Our starting design is an antibody Fv that lies across a mostly beta-stranded face of an AraC family ligand binding domain-containing protein from Streptomyces scopuliridis. Structures and outcomes here are all computed, so every change in binding is a prediction and none is a measurement.

The target: MQDESSVNYADPDIWLTLAAAASAHPPRVTPFASWVQCESGWAWRRRLPDFDLWAVTSGNGVARLAGKSIRVLAGTVLMLRPGDEVDIDQDENDRLHVGYCHYDYRNRPAARLLAPRVVSLTERRA

The starting Fv: VH: EVQLQQSGAELVRAGSSVKMSCKASGYSFTNSIINWVKQRPGQGLEWIGYIFPGNGDTKYNEKFKGKTTLTVDKSSSTAYMQLRSLTSEDSAVYFCARKFPMDSPGDMDYWGQGTTLTVSS VL: DISMTQGTSSLSARLGDRVTISCRASQDIYDYLNWYQQKPDGTVSLLIYYADNLESGVPSRFSGSGSGTDYSLTISTLEQEDIATYFCQQTYEEVLTFGGGTKLEIK

In silico complex, binder last:
Amino acid sequence: MQDESSVNYADPDIWLTLAAAASAHPPRVTPFASWVQCESGWAWRRRLPDFDLWAVTSGNGVARLAGKSIRVLAGTVLMLRPGDEVDIDQDENDRLHVGYCHYDYRNRPAARLLAPRVVSLTERRA
Amino acid sequence: EVQLQQSGAELVRAGSSVKMSCKASGYSFTNSIINWVKQRPGQGLEWIGYIFPGNGDTKYNEKFKGKTTLTVDKSSSTAYMQLRSLTSEDSAVYFCARKFPMDSPGDMDYWGQGTTLTVSS
Amino acid sequence: DISMTQGTSSLSARLGDRVTISCRASQDIYDYLNWYQQKPDGTVSLLIYYADNLESGVPSRFSGSGSGTDYSLTISTLEQEDIATYFCQQTYEEVLTFGGGTKLEIK
């Protein structure tokens, strides 16, 4: 697995390479992409066996991932990977609403080029 | 305080059908799947299938297709399993179990107390 | 289907013993392996997920290990409340399968 620190995600060619890899070797999406309003006292501490696209639609929290603290808020997307130790807490005064979608490659190795761990989407209200 | 409360023990005749229930509380029912598991002495645990209450999607172990039907009632936060054409092989304890929210489907973090089914001739 | 084999169906040990329960898969399951405890009253709880991760609230005397086809559950210091049947489960395939169980008793 390529070390993430050597990849320049600001280079648009990286995103073309990621898209091509996904088209050539699509992952298996596990059932139950879903959305969750996190209840009071919610925290998520888990070591993942698979990939997970984890996206915040509202609320605030902090994710501790790969040795870094990352603020999560509306528009934040975490691209979680097998073996990640996820440690996420929410702001109890502004609780998280999140979507998630697990996927894997079963017996096939993942593409050597990985998506960035964090993607920030611009949120615009109509 | 996640809870899965299953319906009481059933004594039914061979050839008939039974429908047992699993009432969920303490979490968002539509955001997590419910698995069903059969336990017979000497055969251990067998996975029957799951249902996702959010959209009604099901997956069945092939051994139980034709035998079982999984449904939900969102308004009462209750999952149901119907077994038909009952035989003595269906005598077992049946569990419902939810997957951990945001986790992979196979992780069953909370289990109901089980429903004992006895099929008489 | 992936078959899961627990070679020992019943095990007796003394309080304070180190106990190891084995589980073998019919193929590589890439650490997609859980352990469950079923108490004598029939209640079932998750102990270990993804081979070696302790579920929240489970005592630290429990641990999981293994890789490939061979996995183990270890209780470092056996206590009275650990009387139970222990099941492994693979979660690699959509058709989930369990081991036959190992009943643990205190002698």
């Amino acid at each position: 697995m390529q070390d993430e620190s050597s990849v320049n995600y600001a280079d648009p060619d990286i995103w073309l390479t990621l898209a091509a890899a996904a088209s050539a070797h699509p992952p298996r999406v596990t059932p139950f992409a879903s959305w969750v309003q996190c209840e009071s006292g919610w925290a998520w501490r888990r070591r993942l066996p698979d990939f997970d696209l984890w996206a915040v639609t509202s609320g605030n929290g902090v994710a501790r991932l790969a040795g870094k603290s990352i603020r999560v808020l509306a528009g934040t997307v975490l691209m979680l990977r097998p073996g990640d130790e996820v440690d996420i807490d929410q702001d109890e005064n502004d609780r998280l609403h999140v979507g998630y979608c697990h996927y894997d490659y079963r017996n096939r190795p993942a593409a050597r080029l990985l998506a960035p761990r964090v993607v920030s989407l611009t949120e615009r209200r109509a | 305080e996640v809870q899965l409360q299953q319906s009481g023990a059933e004594l039914v005749r061979a050839g008939s059908s039974v429908k047992m229930s699993c009432k969920a509380s303490g979490y968002s029912f539509t955001n997590s799947i419910i698995n069903w598991v059969k336990q017979r002495p000497g055969q251990g645990l067998e996975w029957i299938g799951y249902i996702f209450p959010g959209n009604g999607d099901t997956k069945y172990n092939e051994k139980f297709k034709g035998k079982t039907t999984l449904t939900v009632d969102k308004s009462s936060s209750t999952a149901y399993m119907q077994l038909r054409s009952l035989t003595s092989e269906d005598s077992a304890v049946y569990f419902c179990a939810r997957k951990f929210p945001m986790d992979s489907p196979g992780d069953m973090d909370y289990w109901g107390q089980g429903t004992t089914l006895t099929v008489s001739s | 289907d992936i078959s899961m084999t627990q070679g020992t169906s019943s095990l007796s040990a003394r309080l304070g013993d180190r106990v190891t329960i084995s589980c073998r898969a019919s193929q590589d399951i890439y650490d997609y392996l859980n352990w469950y405890q079923q108490k004598p009253d029939g209640t079932v709880s998750l102990l270990i997920y993804y081979a070696d991760n302790l579920e929240s609230g489970v005592p630290s005397r429990f641990s999981g290990s293994g890789s490939g086809t061979d996995y183990s559950l270890t209780i470092s210091t056996l206590e009275q409340e650990d009387i139970a049947t222990y099941f492994c489960q693979q979660t690699y395939e959509e058709v989930l399968t369990f081991g036959g169980g190992t009943k643990l008793e205190i002698k």

Numbering is sequential along each chain. Binder residues carry HC or LC, for heavy or light chain, and unprefixed residues are the target's.

CDR-H3 sits at the centre. HC M102 nestles among V36, W42, W44, W54, V98 and Y100, and its backbone hydrogen-bonds to H102. HC D103, HC D107 and LC E55 form salt bridges with R46. On one flank, HC I33, HC Y50 and HC F52 gather around F32. On the other, light-chain tyrosines cover the stretch from R46 to P49. Each round edits the incumbent, the best design so far.

We begin with HC N31V + HC M102S + LC N53E. This variant, modelled in complex with the target, is seemingly a far weaker binder. It cannot be placed reliably, so we reason from the old contacts. HC N31 touched V36 and LC N53 touched R47, but the likeliest loss is HC M102, since a small, polar serine can hardly fill its aromatic pocket.

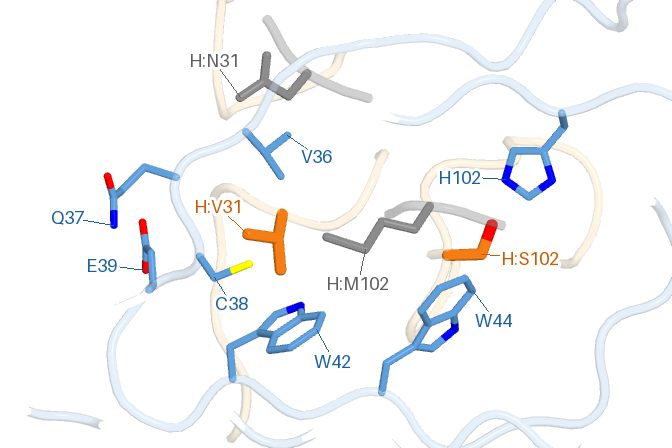
HC M102S and HC N31V near V36, W42, W44 and H102, with old side chains gray, new ones orange and target residues blue. The close-ups each come from a single predicted structure, whose polar contacts are dashed; some don't hold up in repeat predictions, and the text doesn't count them.

Following HC F100L + HC M102A + HC D103L, predicted binding is greatly reduced. Again there is no trustworthy pose. All three original residues contacted W44, and HC D103 also paired with R46. Alanine probably leaves the pocket underfilled, though we cannot separate that from the other edits.

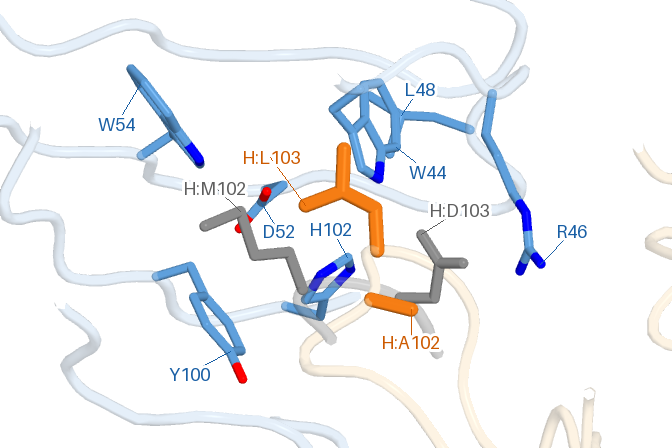
HC M102A and HC D103L beside W44, R46, W54 and Y100.

With HC G54P + LC N53S, predicted binding holds about steady. HC position 54, in CDR-H2, makes no lasting contact as either residue. The shorter LC S53 only grazes R47, and HC F52 slips off F32. Neither contact seems decisive, and the starting design remains the incumbent.

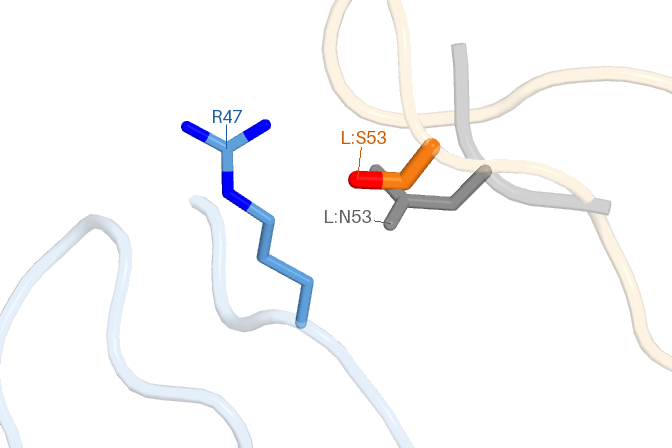
LC N53S next to R47.

Next comes HC P105D + LC Y50T + LC Y92I, which in the model is seemingly no different as a binder. HC D105 gives up the proline's contact with P31. LC T50 keeps P49 but loses L48, and LC Y49 loses its packing against R47. LC I92 trades contact with R106 for a backbone hydrogen bond to R28. These edges appear tolerant.

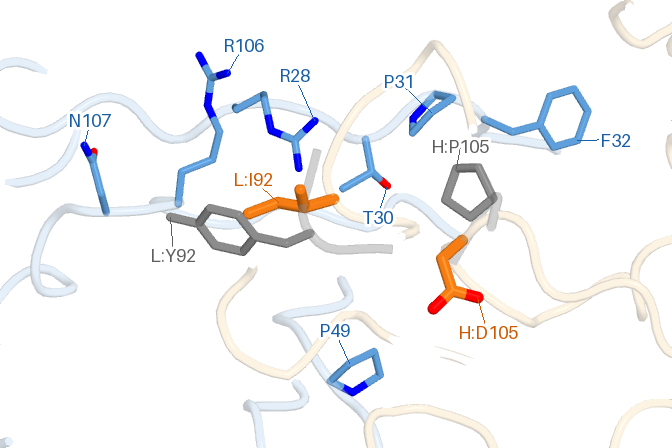
LC Y92I and HC P105D among R28, P31, P49 and R106.

Following HC Y50H + HC F52I + LC Y32R, predicted binding is essentially unaltered. The pose shifts, and the smaller CDR-H2 residues largely release F32. LC R32, in CDR-L1, leaves P49 for a salt bridge with D104 and hydrogen bonds to the backbone of Y105 and R106, although it comes near the like-charged R28. Several light-chain contacts with R47 go too, so gains and losses may cancel.

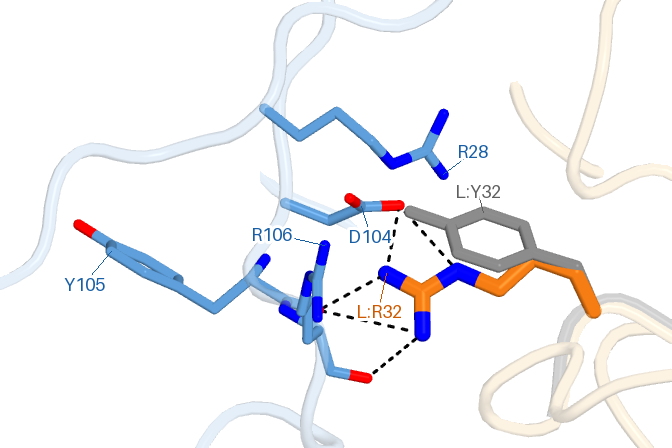
LC Y32R with R28, D104, Y105 and R106, the old binder laid onto the new pose.

With HC D103N + LC Y32N + LC Y50L, predicted binding weakens sharply. No dependable complex emerges. The edits remove a charge facing R46 and both tyrosine rings that rested against P49. Weakening these neighbouring supports together may be too much.

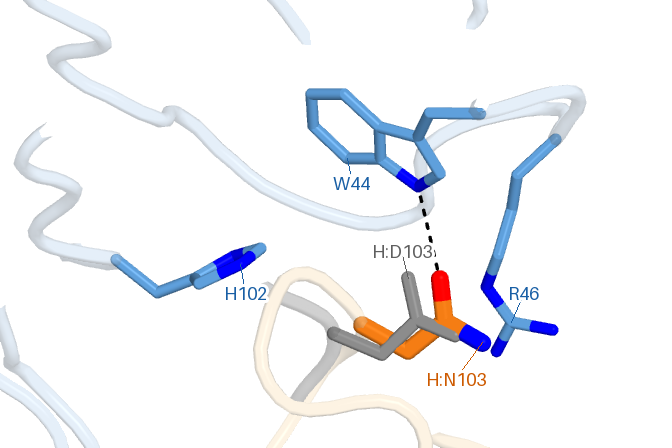
HC D103N beside W44, R46 and H102.

The HC I33F + HC S104N + LC Y50L variant, modelled with the target, seems to bind about as well as the incumbent. HC F33 still meets F32. HC N104 exchanges a hydrogen bond to D50 for contact with P49, which LC L50 also touches, while HC D107 loses its bridge to R46. Since LC Y50L is tolerated here, it probably does not explain the previous round by itself.

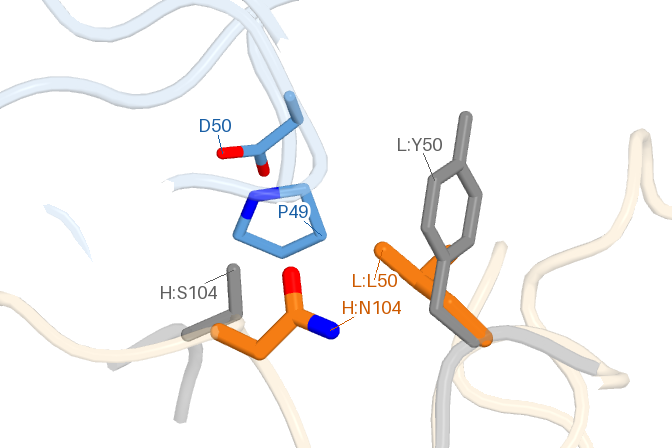
LC Y50L and HC S104N near P49 and D50, the old binder laid onto the new pose.

Following HC S28T + HC F52W + HC F100D, predicted binding is enhanced. The pose shifts, and HC T28 in CDR-H1 now hydrogen-bonds to E39 through both backbone and side chain, where serine had no steady partner. The broader ring of HC W52 spans F32 and S34. HC D100 abandons W44, but HC K99 reaches F32 and HC P101 reaches Y100. The new anchors plausibly outweigh the lost ring, and all three edits pass into the new incumbent.

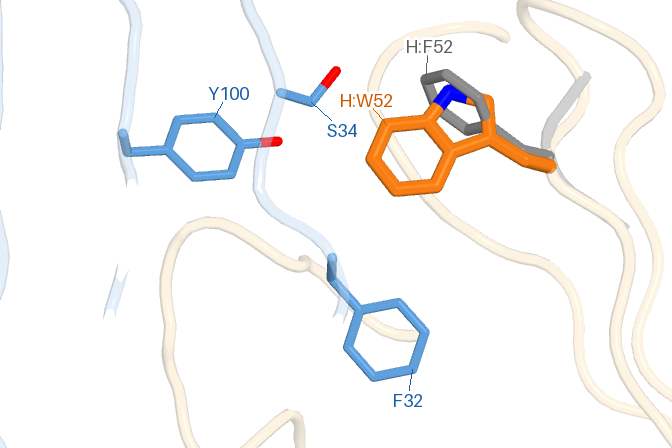
HC F52W with F32, S34 and Y100, the old binder laid onto the new pose.

With HC K99Q + HC P101Q + LC Y50S, predicted binding weakens. HC Q99 still touches F32. HC Q101 leaves F32, meets V36 and adds hydrogen bonds to Y100. LC S50 stays against P49 without the tyrosine's hydrogen bond, and HC S104 loses D50. With gains on both sides of the ledger offsetting losses, the contacts give no clear explanation, though proline may have been holding CDR-H3 in shape.

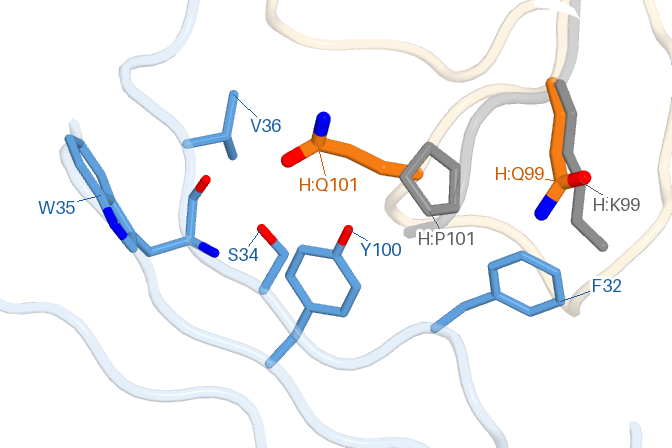
HC P101Q and HC K99Q near F32, V36 and Y100.

Now take HC W52A + LC Y32N + LC Y49E, modelled as a much weaker binder. HC A52 cannot reach F32 or S34, and LC N32 only brushes D104, to which the tyrosine was hydrogen-bonded. LC E49, in the framework, gains a salt bridge with R46, but the pose moves and HC T28 no longer rests against E39. One new charge pair apparently cannot repay the loss of three aromatic side chains.

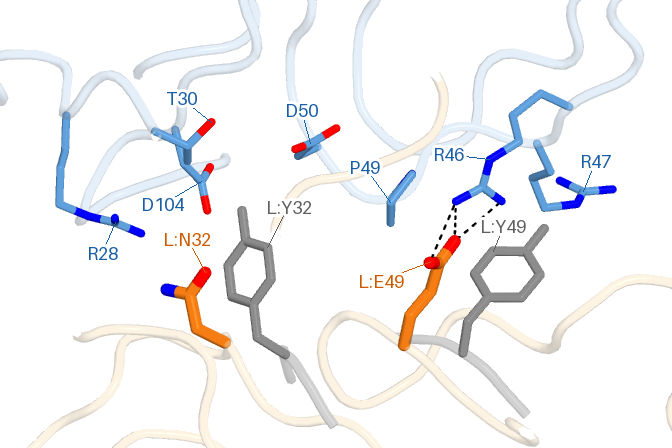
LC Y32N and LC Y49E among R46, R47, P49 and D104.

Following LC Y30S + LC N53S, predicted binding is enhanced. LC S30 drops the tyrosine's contacts with R106 and N107, while LC S53 keeps the asparagine's hydrogen bond to R47. LC Y32 and LC Y49 recover hydrogen bonds to the backbone of P49 and R47 respectively, and the backbone of HC P101 bonds to H102. Other contacts are lost, but trimming the rim may let the core settle. Both serines join the incumbent.

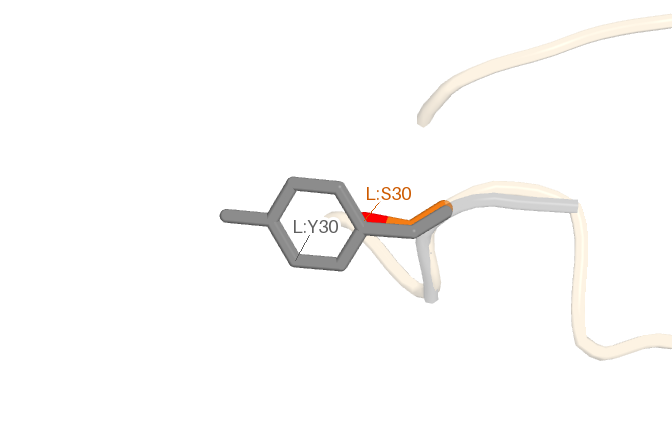
LC Y30S, with no target residue close enough to draw and the old binder laid onto the new pose.

With HC M102F + HC D103I + HC D107E, predicted binding falls steeply. HC F102 occupies the pocket and even adds contact with V36 and V98. But HC I103 loses the hydrogen bond to W44, and neither it nor HC E107 forms a salt bridge with R46. The pose shifts, costing HC T28 its backbone bond to E39. The lost polar contacts, the rigid ring, or both could be responsible.

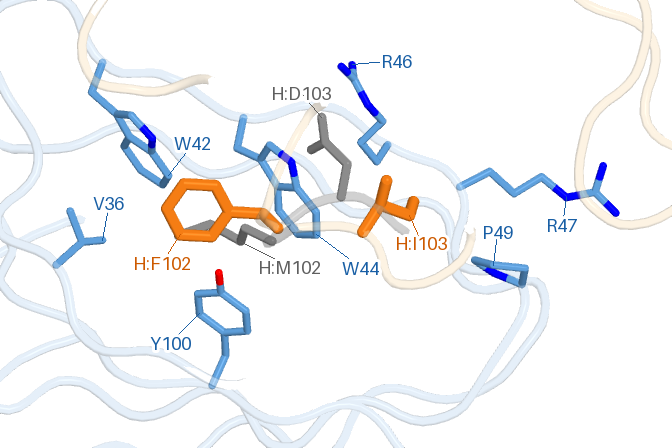
HC M102F and HC D103I among V36, W42, W44, R46 and Y100.

The HC P101I + LC Y50D + LC E94Q variant is seemingly a far weaker binder in the model. Its placement is too uncertain to read. HC P101 had touched F32 and Y100 and bonded to H102, and LC Y50 had covered R47, L48 and P49, whereas LC E94 hardly reached P31. A loosened CDR-H3 and a charge against nonpolar L48 and P49 are both plausible causes.

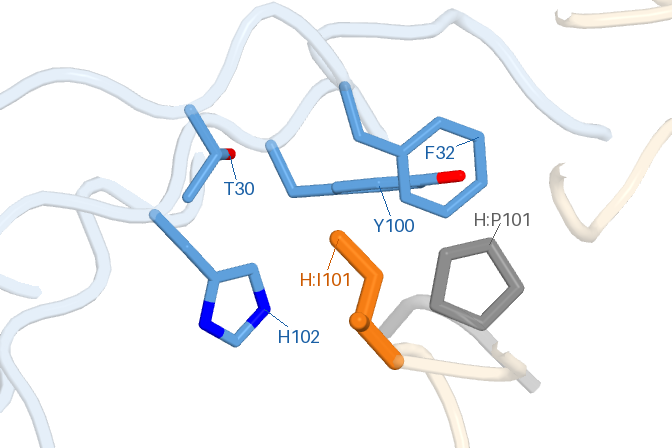
HC P101I near F32, Y100 and H102.

Following HC D103T + HC G106R + LC E93D, predicted binding is enhanced. HC T103 gives up the salt bridge to R46 but lies against W44, with a backbone hydrogen bond to it. HC S104 now hydrogen-bonds to R46. Where glycine made no contact, HC R106 runs along P49 and pairs with D50 and D104, despite the nearby R28. LC position 93 stays clear of the target. The new salt bridges are a likely source of the gain, though no variant isolates them, and all three edits are kept.

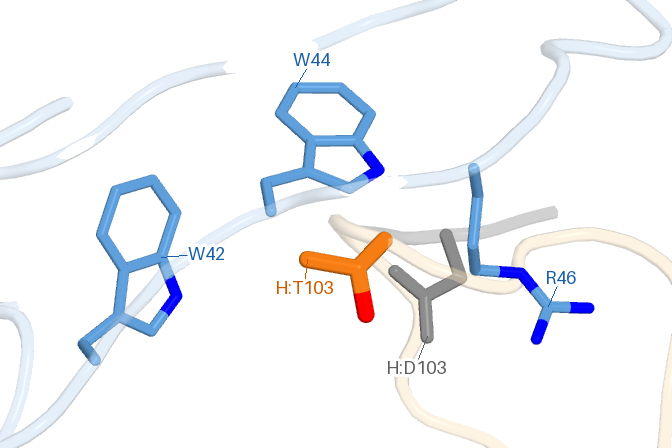
HC D103T beside W42, W44 and R46.

This incumbent is the best design overall, with a confidently modelled interface and far better predicted binding than the start. It carries HC S28T + HC F52W + HC F100D + HC D103T + HC G106R + LC Y30S + LC N53S + LC E93D.

The final Fv: VH: EVQLQQSGAELVRAGSSVKMSCKASGYTFTNSIINWVKQRPGQGLEWIGYIWPGNGDTKYNEKFKGKTTLTVDKSSSTAYMQLRSLTSEDSAVYFCARKDPMTSPRDMDYWGQGTTLTVSS VL: DISMTQGTSSLSARLGDRVTISCRASQDISDYLNWYQQKPDGTVSLLIYYADSLESGVPSRFSGSGSGTDYSLTISTLEQEDIATYFCQQTYDEVLTFGGGTKLEIK

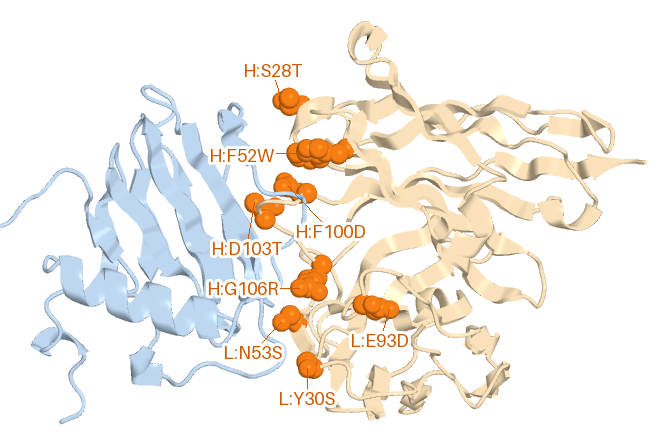
The whole final complex, with the target pale blue, the binder pale orange and side chains that differ from the start as orange spheres.

So what does this target want? At the centre, the predictions favor the flexible, hydrophobic HC M102 among W42, W54, V98 and Y100, with HC P101 beside it and both backbones bonded to H102. Every variant replacing either residue fares worse, although each carries other edits.

Around that core, they favor matching the target's charges: HC D107 and LC E55 for R46, LC D52 for R47, and HC R106 for D50 and D104. HC position 103 need not be acidic, since threonine serves alongside HC R106, but leucine, isoleucine and asparagine appear only in much poorer variants.

On the flanks, they favor threonine at HC position 28 for E39, tryptophan at HC position 52 by S34, and tyrosines at LC positions 32, 49 and 50 along R46 to P49, while small serines suit LC positions 30 and 53. What they argue against is emptying the central pocket, stripping several aromatic contacts for small or polar residues, or giving up salt bridges to R46 with nothing in return.